# Side-chain changes in a nanobody against an HMA domain-containing protein

The target is an HMA domain-containing protein from Actinomycetes.

Target sequence: MTTTVNVAGMTCGHCVSSVKEELAEVPGVTAVDVDLHSGGVSPVTIESSRELAPAEITEAVAEAGYSVA

Starting nanobody, numbered sequentially along the chain: QVQLVESGGGLVQAGGSLRLSCAASGSTISLYAMGWYRQAPGKERELVAAISRRGRPLYYADSVKGRFTISRDNAKNTVYLQMNSLKPEDTAVYYCAARLRGYLYDYWGQGTQVTVSS

All structures here are computer models, and the effects on binding are predicted from them rather than measured.

## L104Y

L104Y, in the nanobody's CDR3, is predicted to weaken binding greatly. The parent's leucine lies against target A24, V29 and T30. Tyrosine brings a larger, flatter side chain and a hydroxyl, but this design cannot be placed reliably on the target, so its contacts are unknown. The starting sequence remains the parent.

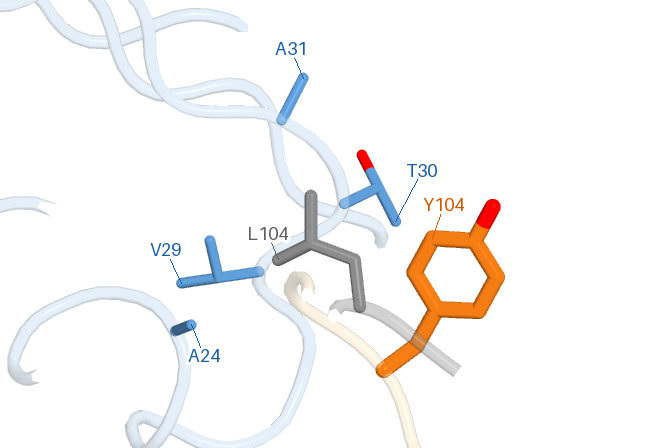
L104Y overlaid on the parent's pose near target A24, V29 and T30, with the old side chain gray, the new one orange and target residues blue. Each close-up shows one of several predicted models, with close polar atoms joined by dashes; a bond that most other predictions lack is treated as absent in the text.

## Y59K

The CDR2 change Y59K is far inferior by the score. Binder Y59 rests against target R50, and with lysine the binding mode becomes uncertain. Trading an aromatic ring for a positive charge beside an arginine plausibly costs packing and adds repulsion. Tyrosine stays.

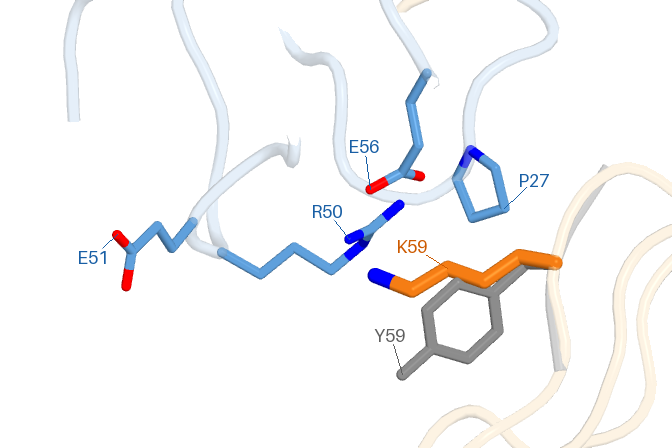
Y59K superimposed on the parent's pose, with target P27, R50 and E56.

## L58Y

With L58Y, also in CDR2, the nanobody is predicted to bind much worse. The parent's leucine leans on target E25, a helix residue whose side chain offers nonpolar carbons as well as a charge. Tyrosine yields no dependable model of the complex, perhaps because its ring fits this spot poorly, and is dropped.

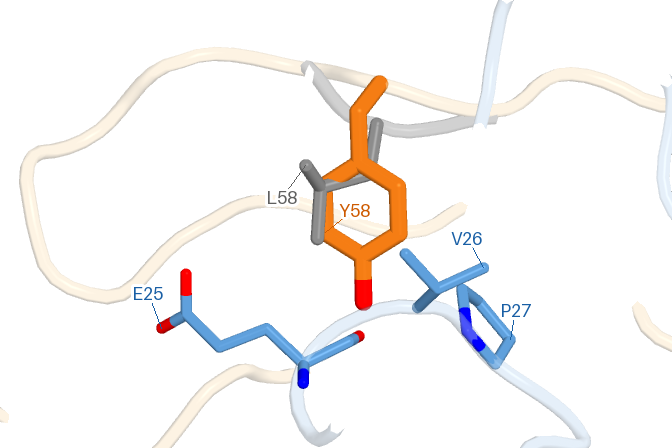
L58Y laid onto the parent's pose beside target E25, V26 and P27.

## L58S+L104F

L58S+L104F is predicted to be strongly deleterious. Serine removes most of the side chain that meets target E25, while phenylalanine enlarges the one facing A24, V29 and T30. The resulting orientation is uncertain, and the loss cannot be assigned to either change. Neither is kept.

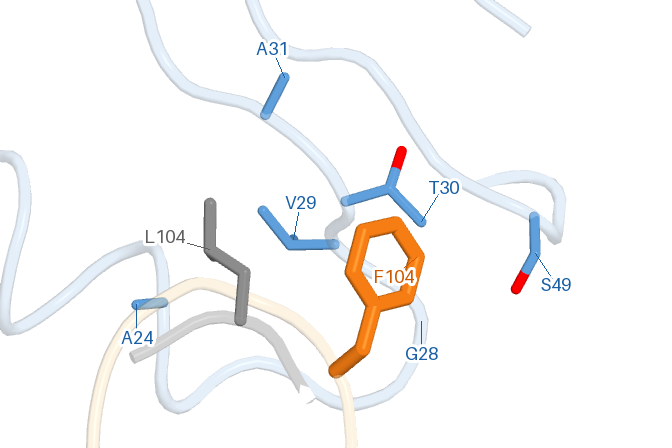
L104F on the parent's pose, with target A24, V29, T30 and A31.

## R54S+L104F

By the score, R54S+L104F is far inferior to the parent. Binder R54, in CDR2, forms a salt bridge with target E63, which serine cannot reproduce. No trustworthy complex emerges to show whether that loss or the new ring at 104 matters more. The parent is unchanged.

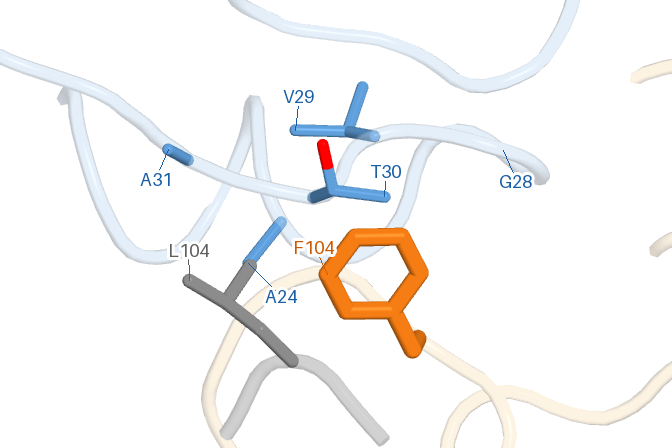
L104F overlaid on the parent's pose near target A24, G28, V29 and T30.

## L58V

L58V is predicted to weaken binding sharply. Valine is hydrophobic like leucine, but shorter and branched closer to the backbone, and it leaves the contact with target E25 unresolved. Taken with the tyrosine result, this suggests that shape matters at binder position 58. Leucine is retained.

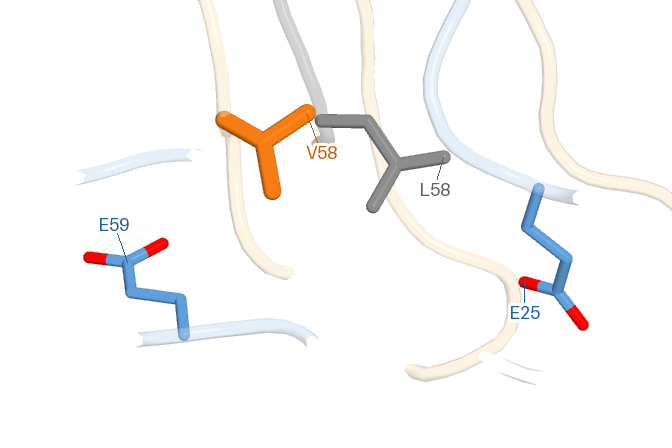
L58V with target E25 and E59.

## R53N+R54Y

The design carrying R53N+R54Y is predicted to bind far worse. In the parent's CDR2, R53 forms salt bridges with target E22 and E25, and also meets E25 through packing and a backbone hydrogen bond; R54 pairs with E63. Removing both charges may be too much for this acidic surface, although the model is too uncertain to say. The pair is discarded.

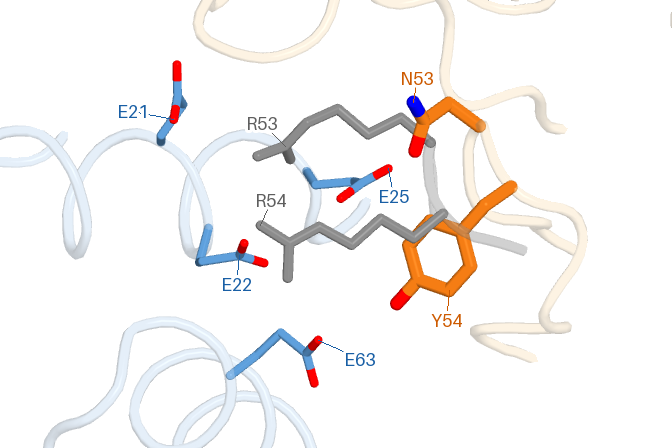
R53N+R54Y with target E21, E22, E25 and E63.

## A33N

A33N, in CDR1, is predicted to be highly deleterious. The parent's alanine sets its methyl group against target E25. Asparagine is larger and needs hydrogen-bond partners, so it may crowd that contact, though no convincing complex is available to check. Alanine stays.

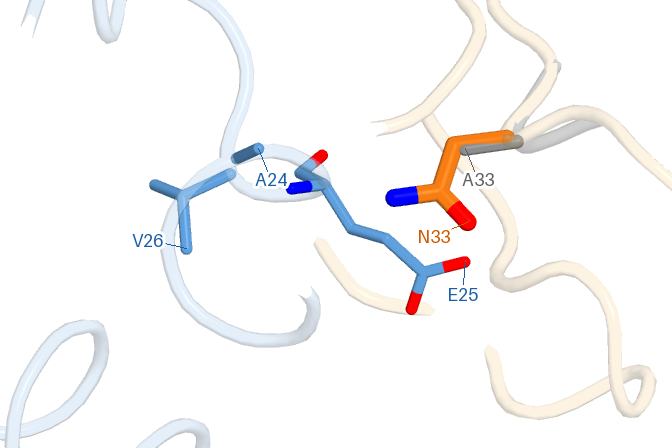
A33N placed on the parent's pose beside target A24, E25 and V26.

## R53K+L58R

R53K+L58R is much inferior by the score. Both binder positions touch target E25 in the parent. Lysine keeps the charge at 53 and arginine adds one at 58, yet the nanobody finds no well-defined placement. Extra positive charge is apparently not enough, even opposite glutamates. Neither change is carried forward.

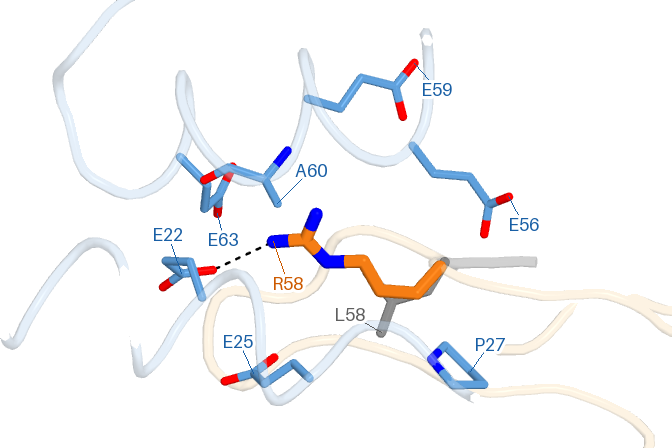
L58R with target E22, E25, E59 and E63.

## R53I+L104F

R53I+L104F is predicted to strengthen binding. Isoleucine gives up the salt bridges to target E22 and E25, but keeps the packing and backbone hydrogen bond with E25. Phenylalanine covers A24, V29 and T30 and extends to the strand residues A31 and V32. Elsewhere, binder R54 gains a salt bridge to E25, Y59 reaches E56, and R101 exchanges packing for a salt bridge with E21.

Broader nonpolar contact and rearranged charge pairs may together explain the gain. L104F also appeared in two much poorer designs, so neither change can take sole credit. This design becomes the parent.

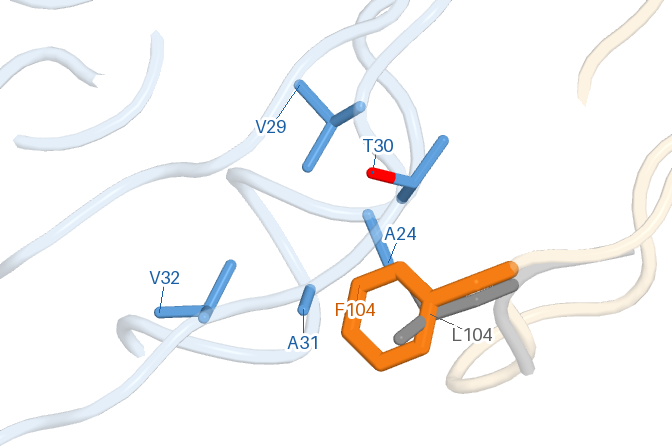
L104F with target A24, V29, T30, A31 and V32.

## R54K

With R54K, the nanobody is predicted to bind better. The parent's arginine forms salt bridges with target E22, E25 and E63, whereas lysine keeps only the one to E63. The positive charge is conserved, but the contacts do not explain the improvement. K54 enters the parent.

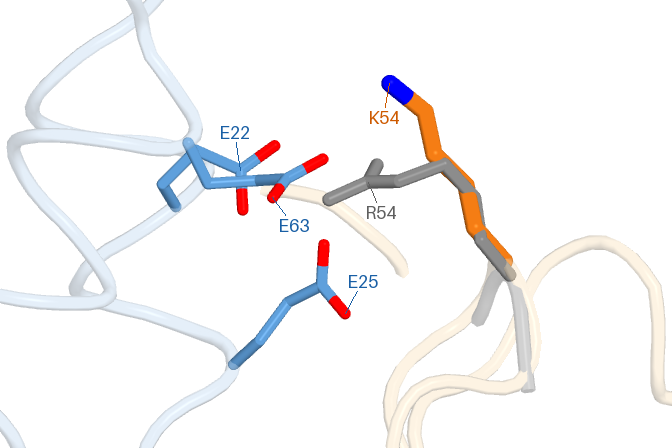
R54K with target E22, E25 and E63.

## A33N+R101H

A33N+R101H is predicted to weaken binding severely. Binder A33 sits against target E25, while R101, in CDR3, only grazes E21 in the current parent. The new complex is poorly defined. Since A33N alone was very unfavorable earlier, it could account for this result, leaving the effect of histidine unknown. Both are set aside.

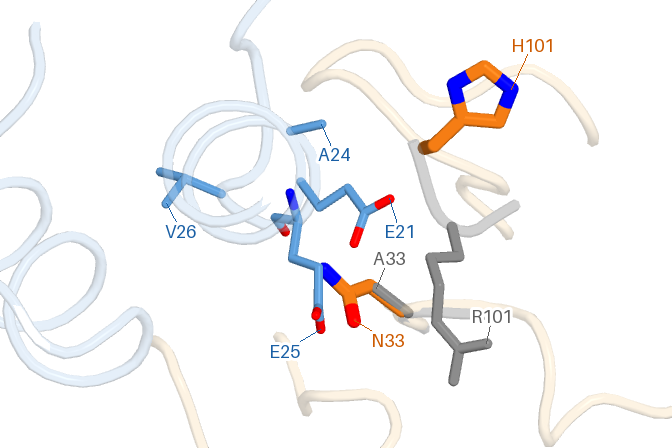
A33N+R101H superimposed on the parent's pose near target E21, A24 and E25.

## R99K

The CDR3 change R99K is inferior by the score. Arginine donates hydrogen bonds to the backbone of target A24 and V29; lysine bonds to that of A24 and E25 instead. Binder K54 gains a salt bridge to E22 and packing on E63, and L58 meets P27, but L47 loses R50, Y59 loses E56 and F104 loses A24.

Arginine's broad guanidinium group probably spans the helix and the following loop in a way that a single amino group cannot. R99 is kept.

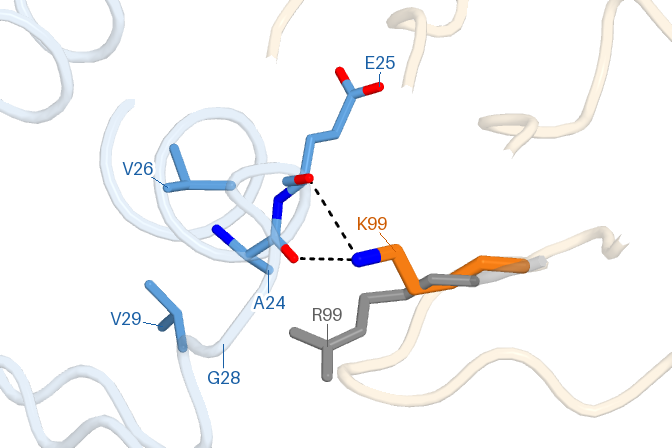
R99K with target A24, E25 and V29.

## Y103P

Y103P, in CDR3, is predicted to be strongly deleterious. The tyrosine makes only glancing contact with target A24, yet with proline the nanobody has no reliable placement. Proline restricts the backbone and removes an amide hydrogen, which may distort the loop carrying R99 and F104. The parent stands.

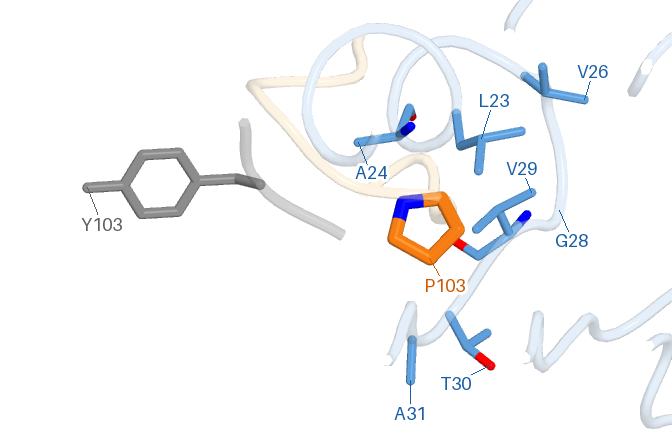
Y103P laid onto the parent's pose near target A24, V29 and T30.

## R56N

With the CDR2 change R56N, the nanobody is predicted to bind much worse. The parent's arginine forms salt bridges with the target's helical E59 and E63. Asparagine is shorter and neutral, and losing those pairs is a likely cause, although the new arrangement is uncertain. Arginine is retained.

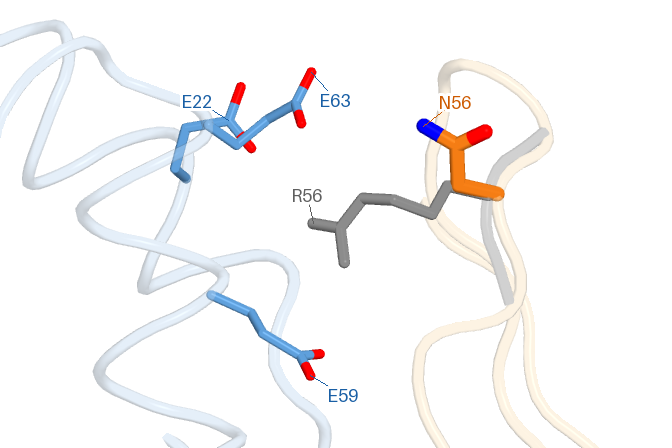
R56N overlaid on the parent's pose with target E22, E59 and E63.

## Y103Q+F104Y

Y103Q+F104Y is superior by the score and is carried forward. Glutamine, like the tyrosine it replaces, just brushes target A24. Y104 keeps the ring's contacts with A24, V29, T30, A31 and V32, and adds a hydrogen bond to the V32 backbone.

That bond is a plausible source of the gain, but the two changes are not tested apart on this parent. Tyrosine at 104 was very unfavorable in the starting nanobody, so its value appears to depend on the residues around it.

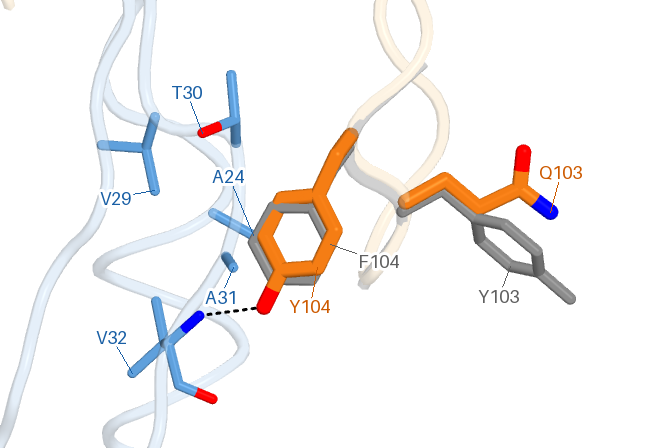
Y103Q+F104Y with target A24, V29, T30, A31 and V32.

## The resulting nanobody

The best design overall combines R53I+R54K+Y103Q+L104Y. It is predicted to bind far better than the starting nanobody, and its modelled interface is of moderate confidence.

Final sequence: QVQLVESGGGLVQAGGSLRLSCAASGSTISLYAMGWYRQAPGKERELVAAISIKGRPLYYADSVKGRFTISRDNAKNTVYLQMNSLKPEDTAVYYCAARLRGQYYDYWGQGTQVTVSS

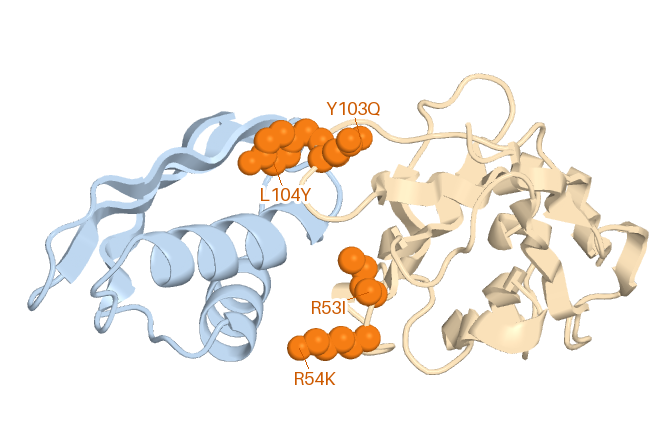
The whole final complex, with the target pale blue, the binder pale orange and the side chains that differ from the start as orange spheres.

## What the target asks of a binder

The predictions favor close packing around target E25, supplied by a small residue at binder position 33, leucine at 58 and, in the best design, isoleucine at 53. Binder L47 and A50 cover target P27, while L47 and the ring of Y59 meet R50, with Y59 also reaching E56.

In CDR3, they favor arginine at 99 to bond with the backbone of target A24 and V29. An aromatic ring at 104 covers A24 and the stretch from V29 to V32, with tyrosine favored alongside I53, K54 and Q103.

Positive charge is favored at particular places, notably binder R56 opposite target E59 and E63. Lysine is preferred to arginine at 54 once I53 and F104 are present, although it makes no clear contact in the final model.

The predictions argue against asparagine at 33 or 56, lysine at 59 or 99, proline at 103, and the replacements tried for L58. They also caution against choosing by salt bridges alone, since two favorable steps give some up.